Side-chain preferences of an antibody Fv modelled against a bacterial XRE-family regulator

The starting design is an antibody Fv whose heavy-chain and light-chain loops lie across a largely helical surface of a bacterial XRE-family transcriptional regulator. All structures and outcomes described here are model predictions, and none comes from experiment.

Target: MKKQVEMCLGDQIRSERYRKNLSQLSLSQQCGLHRSYIGLIERGEKNITVINCMKVANALGISLSELIARVESSLISRDCLAEVS

Starting design: VH: DVQLQESGPSLVKPSQTLSLTCSVTGDSITNLELSWIRKFPGNRLEYMGFVNSNGILYYNPSLKSRISITRDTSKNQYYLDLNSVTTEDTATYYCANSRGAYWGQGTLVTVSA VL: DIVLTQSPATLSVTPGNSVSLSCRASQSVDADLHWYQQKSHESPRLLIKYASRSLSGIPSRFSGSGSGTDFTLSINSVETEDFGMYFCQQDASPPPTFGGGTKLEIK

This is the structural model for those sequences.
Amino acid sequence: MKKQVEMCLGDQIRSERYRKNLSQLSLSQQCGLHRSYIGLIERGEKNITVINCMKVANALGISLSELIARVESSLISRDCLAEVS
Amino acid sequence: DVQLQESGPSLVKPSQTLSLTCSVTGDSITNLELSWIRKFPGNRLEYMGFVNSNGILYYNPSLKSRISITRDTSKNQYYLDLNSVTTEDTATYYCANSRGAYWGQGTLVTVSA
Amino acid sequence: DIVLTQSPATLSVTPGNSVSLSCRASQSVDADLHWYQQKSHESPRLLIKYASRSLSGIPSRFSGSGSGTDFTLSINSVETEDFGMYFCQQDASPPPTFGGGTKLEIK
């Protein structure tokens, strides 16, 4: 469950970053986090804190609640659960 | 198991719109993120765009406003439209889930007068 | 766009020997580099995700390494079913891009 949540969150961040045409570096600069931290989040390799998740959402121009709603919706969908371990 | 299959015309004339369908079995497309990728003669691959499970779209800027990706959840299908094609759009077109685990067979589309 | 340069373009190997395939990125992609195999008349097959992540159903002879700009796909003891094209792909920076490929062929 925890790994699935981290992977789905990473997917939703990447999708919105892509929609905004941002590199991981550009996003990291906008949210004040290191680029490698953005990479870890998107790969599902980091259990992000709520505060850092809010920084990322704000940099993407969406509320934290909207980001979390997308994550919860994608947990129902099986796409982020199709990752092979 | 999820299966993807591309369909559409194999020959399109220049200046027309190339339209392809990706049909999905084994899961609802509301559960998937779907990418379109094409392979040119000479083994060059180009990422075209995606639509995610929430309906969020991304298009490669190289295709500008020529590309449209849509879906019909009642038919469990995705669609690719590429406008104003030239012979340089001749390629094998694939649909694939964005994580890369499921790929269609690919369909060759030739753009020729 | 991030350019991925794969080398060599063609690699000839006798089955049973080990090989390494190179992918170099024009700027850092961190670990967001993936490897695909494509055999004749088949669709691409994902071998390695995120530079080095093992995948269920992929033979253990395939492994990946690297981060930043320099990446390697290693195949220990190549088998006859391994011949074909190999592509790297990055998705750290839009648009996602692919390398030009390495053809693995029998010596």

Numbering runs sequentially along each chain rather than by an antibody scheme, and residues without a chain label belong to the target. Heavy-chain CDR-H2 rests on the helix bearing Gln12, Ser15 and Tyr18, while CDR-H3 reaches Asp11 and Glu83. Light-chain CDR-L1 and CDR-L2 surround Arg43, and CDR-L3 follows the target from Arg14 to Gln24. Each design is compared with the parent sequence, the best found up to that point.

The first design has tyrosine in place of light-chain Asp32 (CDR-L1), arginine in place of light-chain Tyr50 (CDR-L2) and serine in place of light-chain Ala92 (CDR-L3). The aspartate forms salt bridges with Arg14 and Arg43, the original tyrosine packs against Arg43, and the alanine backbone bonds to Arg17 and Gln24. Predicted affinity decreases sharply. The new tyrosine hydrogen-bonds to Arg43 but cannot replace the salt bridges, and the arginine, though paired with Glu45 and Glu83, brings positive charge beside Arg43. The altered charge around Arg43 is a plausible cause.

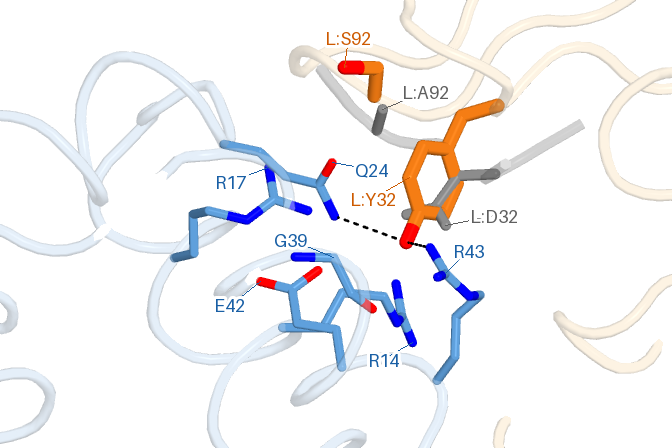
Light-chain Asp32 to tyrosine and Ala92 to serine near Arg14, Gln24 and Arg43, with old side chains gray, new ones orange and target residues blue. Each close-up shows one of several predicted models, with close polar atoms joined by dashes; the discussion ignores those that don't recur across predictions.

The next has tryptophan for heavy-chain Tyr102 (CDR-H3), which grazes Ala82, and, in CDR-L2, histidine for light-chain Arg53, a partner of Glu45, and threonine for light-chain Ser56, which has no lasting contact. It ranks about level with the parent sequence. Tryptophan settles against Ala82 while histidine gives up the salt bridge, so these changes are either minor or offset each other.

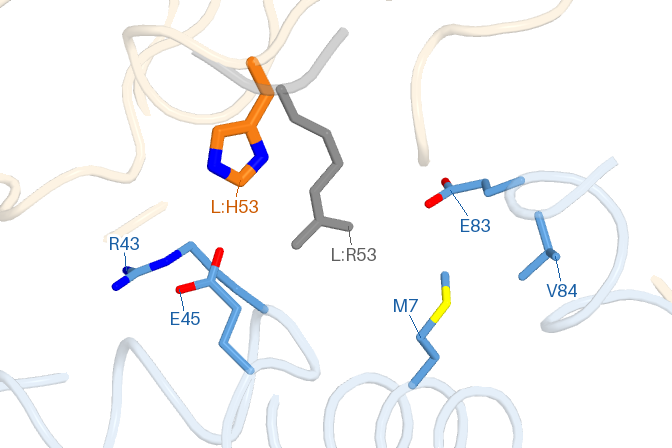
Light-chain Arg53 to histidine, near Arg43, Glu45 and Glu83.

Glutamine then stands in place of light-chain Asp91 (CDR-L3), which pairs with Arg14 and bonds through its backbone to Tyr18. Predicted affinity is essentially unchanged. The salt bridge goes, but the backbone now bonds to both Arg17 and Tyr18, suggesting that charge is dispensable here.

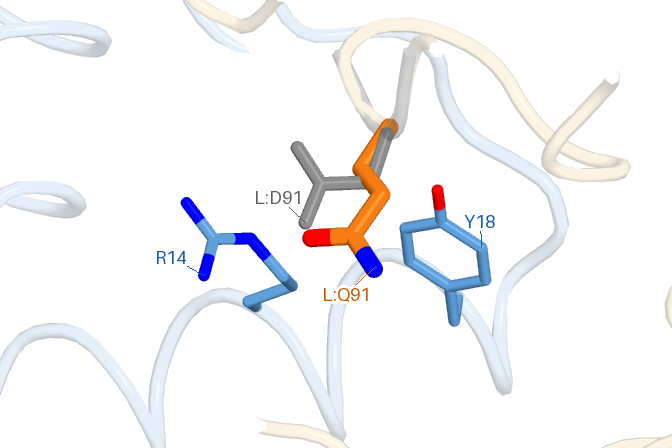
Light-chain Asp91 to glutamine, beside Arg14 and Tyr18.

Methionines replace heavy-chain Phe50 (CDR-H2), which lies against Ser15 and Tyr18, and light-chain Arg53, the partner of Glu45, while tyrosine replaces light-chain Leu55 (CDR-L2), which has no stable contact. This design ranks worse. New packing on Glu83 and Val84 apparently fails to offset the loss of a ring against Tyr18 and of salt bridges to Glu45 and Glu83, the latter from heavy-chain Arg99.

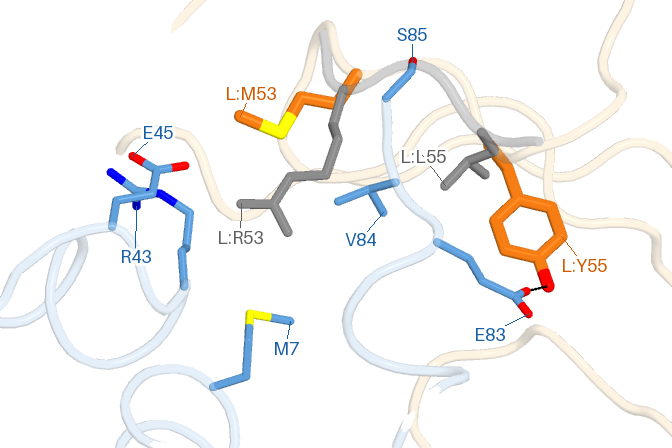
Light-chain Arg53 to methionine and Leu55 to tyrosine, near Glu45, Glu83 and Val84.

In CDR-H2, threonine replaces heavy-chain Ser53, which skims Gln12, Ser74 and Ser77, and serine replaces heavy-chain Tyr58, which packs against Tyr18. Tryptophan also replaces light-chain Tyr50, beside Arg43. The result is a decrease in predicted affinity. Threonine changes little, tryptophan adds Met7, and serine bonds to the Tyr18 backbone. Losing the aromatic ring against Tyr18 may outweigh those gains, although no mutation is isolated.

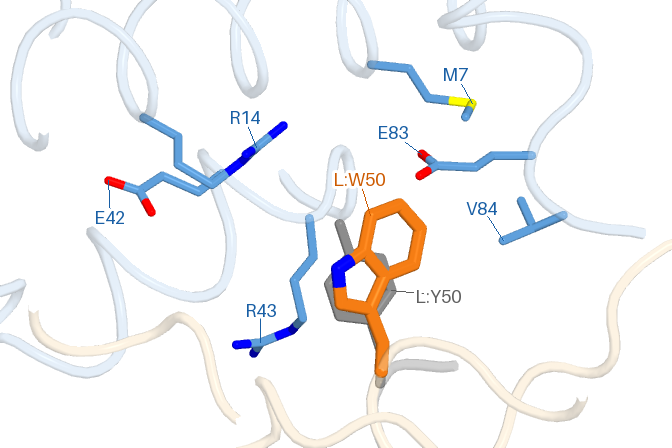
Light-chain Tyr50 to tryptophan, near Met7 and Arg43.

Another design combines serine at heavy-chain Tyr58 with glutamate in place of heavy-chain Asn52 (CDR-H2), a hydrogen-bond partner of Ser15, and threonine in place of light-chain Pro94 (CDR-L3), which packs against Tyr18, Asn21 and Leu22. It ranks far worse. The complex cannot be placed reliably, so no new contacts can be read. Disturbing several neighbours of Ser15 and Tyr18 at once may be too much.

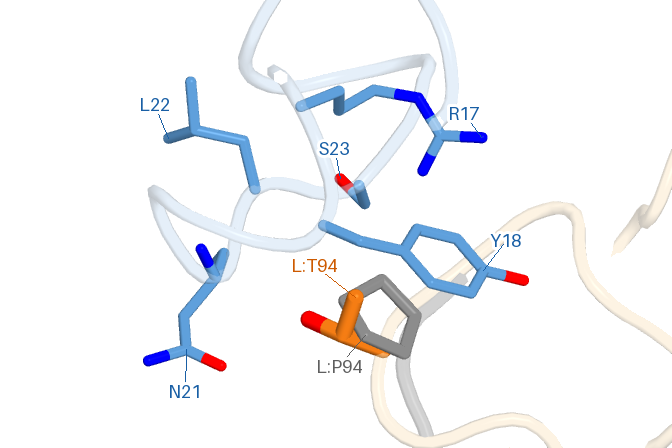
Light-chain Pro94 to threonine, near Tyr18, Asn21 and Leu22.

Valine is tried in place of heavy-chain Ile56 (CDR-H2), which touches Arg19 and Arg70. Predicted affinity increases, and this becomes the parent sequence. Valine keeps Arg19 but releases Arg70, and light-chain Asp91 gains a backbone bond to Arg17. The shorter side chain may let the Fv seat more comfortably, though the contacts alone do not establish this.

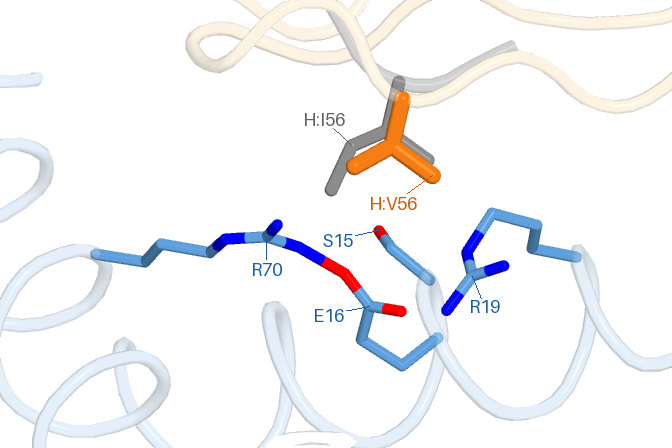
Heavy-chain Ile56 to valine, near Arg19 and Arg70.

Tryptophans next replace light-chain Ala31 (CDR-L1), which touches Arg43, and light-chain Asp32, which bridges Arg14 and Arg43. Lysine replaces light-chain Arg53, here paired with Glu45 and Glu83. The ranking worsens. The rings spread over the helix from Ser36 to Arg43, but the salt bridges of both replaced charged residues vanish, as does that from light-chain Asp30 to Arg43. Added bulk seems a poor substitute for complementary charge.

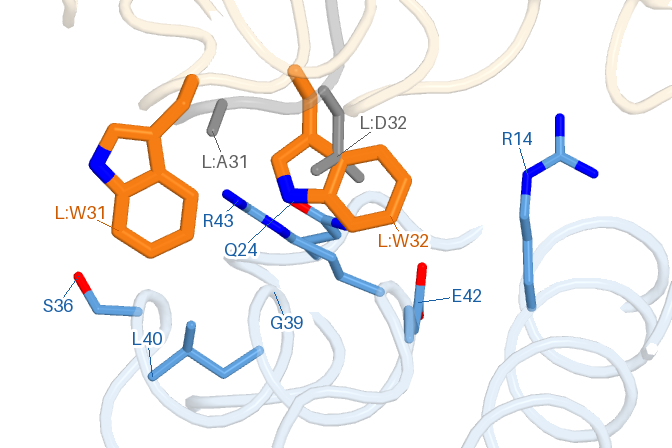
Light-chain Ala31 and Asp32 to tryptophan, near Ser36, Gly39 and Arg43.

Glycine in place of light-chain Asp32, the partner of Arg14 and Arg43, comes with valine for heavy-chain Asp27 (CDR-H1), which brushes Arg78, and phenylalanine for heavy-chain Asn52, now only lightly touching Gln12 and Ser15. Predicted affinity decreases greatly. Valine merely grazes Ser77, glycine makes no lasting contact, and phenylalanine lies against Ser15 and Tyr18 while heavy-chain Phe50 loses Ser15. Both the missing acid and crowding in CDR-H2 could contribute.

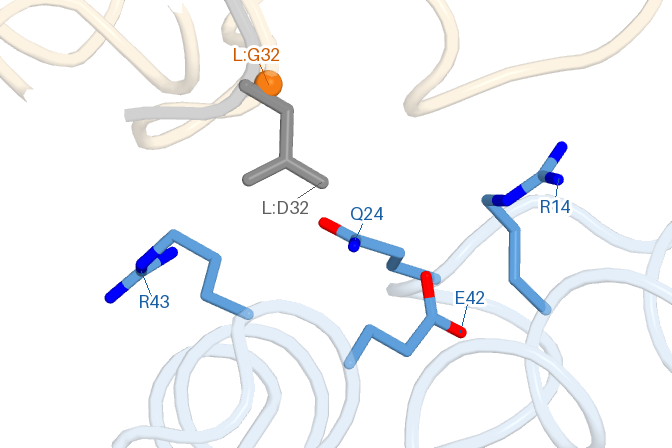
Light-chain Asp32 to glycine, near Arg14, Gln24 and Arg43.

Histidine alone replaces light-chain Tyr50, against Arg43. The ranking hardly moves. Histidine keeps that packing, so a smaller ring appears sufficient.

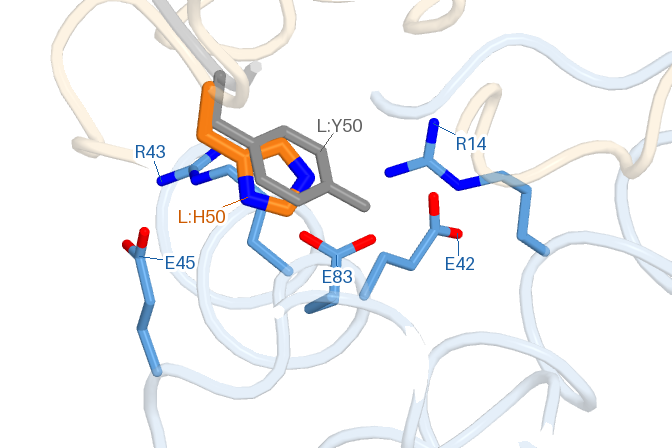
Light-chain Tyr50 to histidine, near Arg43 and Glu45.

The following design has isoleucine in place of heavy-chain Leu32 (CDR-H1), which contacts Asp79, leucine in place of light-chain Ala31, beside Arg43, and glutamate in place of light-chain Asp32, which bridges both arginines but lies near Glu42. It ranks better and becomes the parent sequence. Glutamate gives up Arg14 yet keeps the Arg43 salt bridge and avoids Glu42, while leucine also packs against Arg43. Isoleucine makes only faint contact, and heavy-chain Asp27 gains a salt bridge to Arg78. Retaining the acid with less repulsion may help, but the credit cannot be divided.

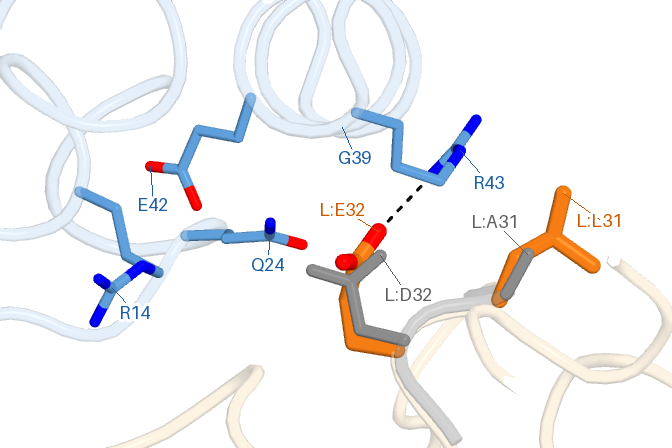
Light-chain Asp32 to glutamate and Ala31 to leucine, near Gln24, Glu42 and Arg43.

Serine is now tested alone in place of light-chain Ala92, whose backbone bonds to Arg17 and Gln24. Predicted affinity holds steady. The hydroxyl adds a hydrogen bond to Gln24, while the salt bridge from heavy-chain Asp27 to Arg78 lapses, with no evident net benefit.

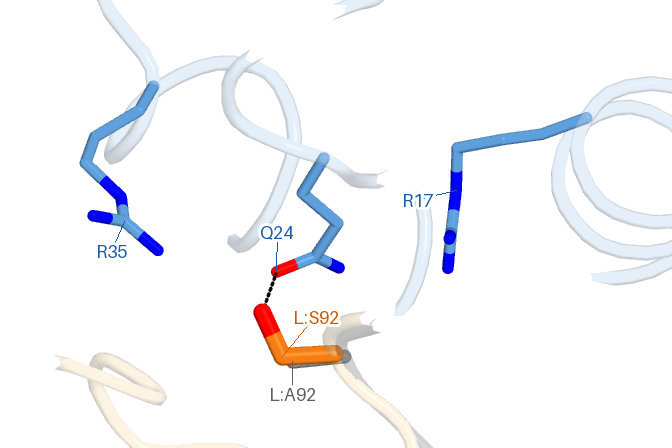
Light-chain Ala92 to serine, near Arg17 and Gln24.

Leucine replaces heavy-chain Arg99 (CDR-H3), which bridges Asp11 and Glu83, together with proline for heavy-chain Tyr58, against Tyr18, and histidine for light-chain Tyr50, against Arg43. The design ranks far below the parent sequence. Leucine forms neither salt bridge and only grazes Arg14, while proline touches Tyr18 and Arg19 without an aromatic face. Since the histidine was tolerated alone, the heavy-chain mutations are the likelier causes.

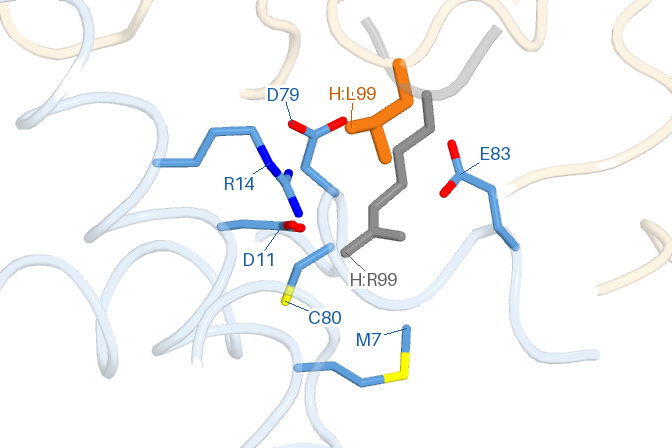
Heavy-chain Arg99 to leucine, near Asp11, Asp79 and Glu83.

Leucine in place of heavy-chain Phe50 and arginine in place of heavy-chain Asn52 alter the contacts with Gln12, Ser15 and Tyr18. Glutamate also replaces light-chain Asp91, whose backbone bonds to Arg17 and Tyr18. A large decrease in predicted affinity follows. Glutamate pairs with Arg14, but leucine loses touch with the target, arginine merely packs against Ser15, and heavy-chain Glu33 and Asn54 lose hydrogen bonds. Disruption of this polar network probably dominates.

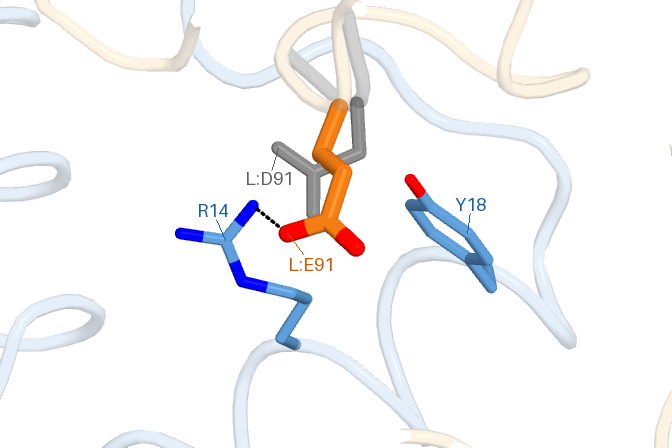
Light-chain Asp91 to glutamate, beside Arg14 and Tyr18.

Phenylalanine replaces heavy-chain Tyr58, against Tyr18, lysine replaces heavy-chain Arg99, between Asp11 and Glu83, and serine replaces light-chain Ala92, beside Gln24. The design ranks much like the parent sequence. Phenylalanine keeps the packing, lysine keeps the Asp11 salt bridge though not Glu83, and serine again bonds to Gln24. The ring and the positive charge thus seem to matter more than the exact residues.

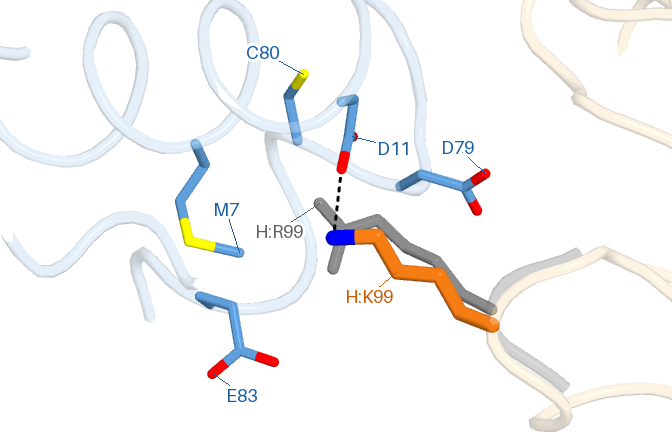
Heavy-chain Arg99 to lysine, near Asp11, Asp79 and Glu83.

Proline alone takes the place of heavy-chain Asn52, which here hydrogen-bonds to Gln12 and Ser15. Predicted affinity decreases steeply. Proline only brushes Arg19, and neighbouring heavy-chain Asn54 loses its bonds to Gln12 and Ser73. Proline may also distort the loop, but the poor ranking of every design altered here suggests a need for the small polar amide.

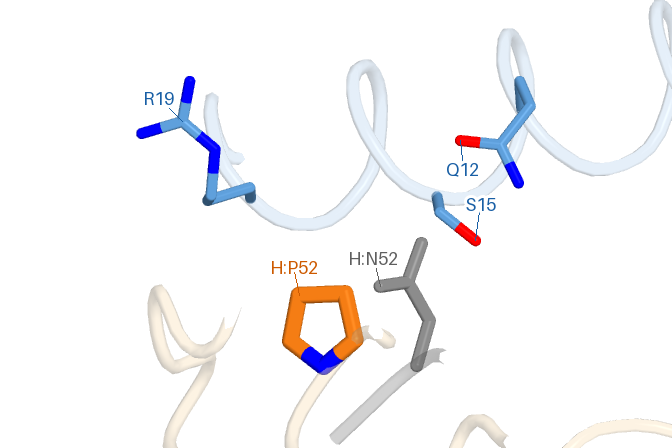
Heavy-chain Asn52 to proline, near Gln12, Ser15 and Arg19.

Glycine in place of heavy-chain Asp27, now paired with Arg78, accompanies isoleucine for light-chain Leu55, which grazes Glu83, and serine for light-chain Ala92, beside Gln24. This ranks better and becomes the parent sequence. Serine adds its Gln24 bond and heavy-chain Arg99 shifts its backbone partner from Asp79 to Cys80, but neither glycine nor isoleucine holds the target. As serine alone made no difference, the contacts leave the gain unexplained.

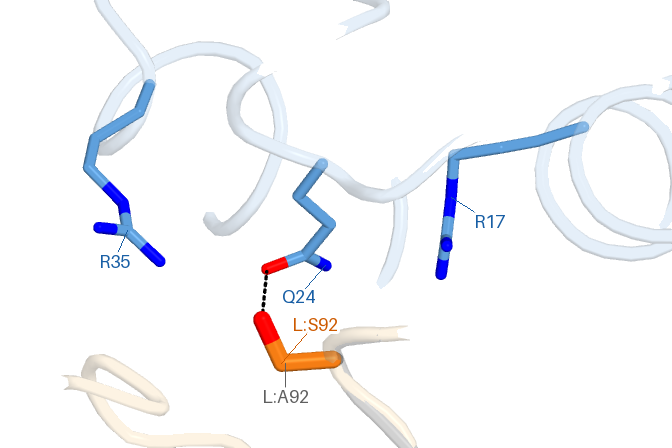
Light-chain Ala92 to serine, with Arg17, Gln24 and Arg35.

Arginine is placed at heavy-chain Asn54 (CDR-H2), which hydrogen-bonds to Gln12 and packs against Arg70. Predicted affinity decreases. The arginine lies against Arg70 and Ser73 without the Gln12 bond, so the lost bond, and perhaps the neighbouring positive charge, are the likely costs.

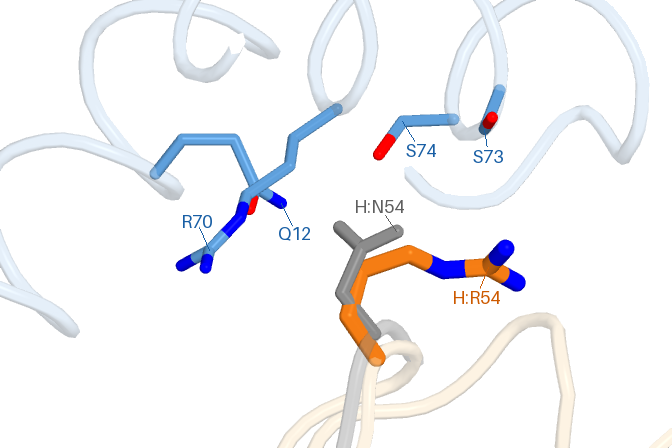
Heavy-chain Asn54 to arginine, near Gln12, Arg70 and Ser73.

The best design overall therefore carries heavy-chain Gly27, Ile32 and Val56 with light-chain Leu31, Glu32, Ile55 and Ser92. It ranks far better than the starting design, and its interface is predicted with confidence.

Final sequence: VH: DVQLQESGPSLVKPSQTLSLTCSVTGGSITNIELSWIRKFPGNRLEYMGFVNSNGVLYYNPSLKSRISITRDTSKNQYYLDLNSVTTEDTATYYCANSRGAYWGQGTLVTVSA VL: DIVLTQSPATLSVTPGNSVSLSCRASQSVDLELHWYQQKSHESPRLLIKYASRSISGIPSRFSGSGSGTDFTLSINSVETEDFGMYFCQQDSSPPPTFGGGTKLEIK

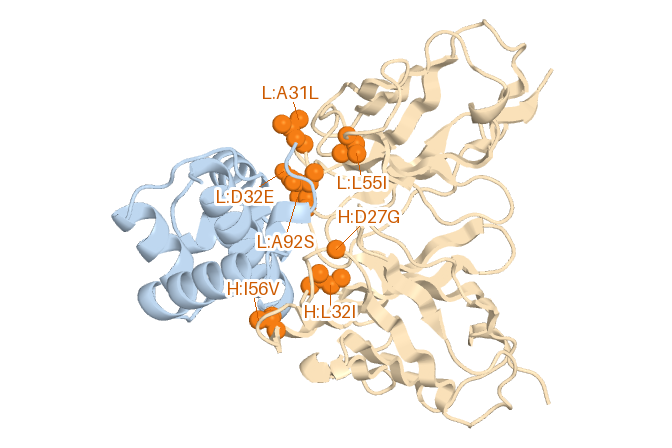
The whole final complex, with the target pale blue, the binder pale orange and side chains that differ from the start as orange spheres.

Against this target, the predictions favor small polar side chains facing Gln12 and Ser15, namely heavy-chain Asn52 and Asn54, with a compact valine nearby at heavy-chain position 56. Tyr18 appears best enclosed by aromatic rings at heavy-chain positions 50 and 58, alongside light-chain Pro94 and Pro96. Asp11 calls for arginine or lysine at heavy-chain position 99. Arg43 is best served by an acid at light-chain position 32, with leucine at light-chain position 31 and tyrosine or histidine at light-chain position 50. Light-chain positions 91 and 92 hold the target largely through their backbones and tolerate modest changes. The predictions disfavor replacing heavy-chain Asn52 or putting arginine at heavy-chain position 54. On the less direct evidence of combined mutations, they also disfavor removing the acid or adding positive charge beside Arg43, stripping the rings from Tyr18, and trading salt bridges for bulk.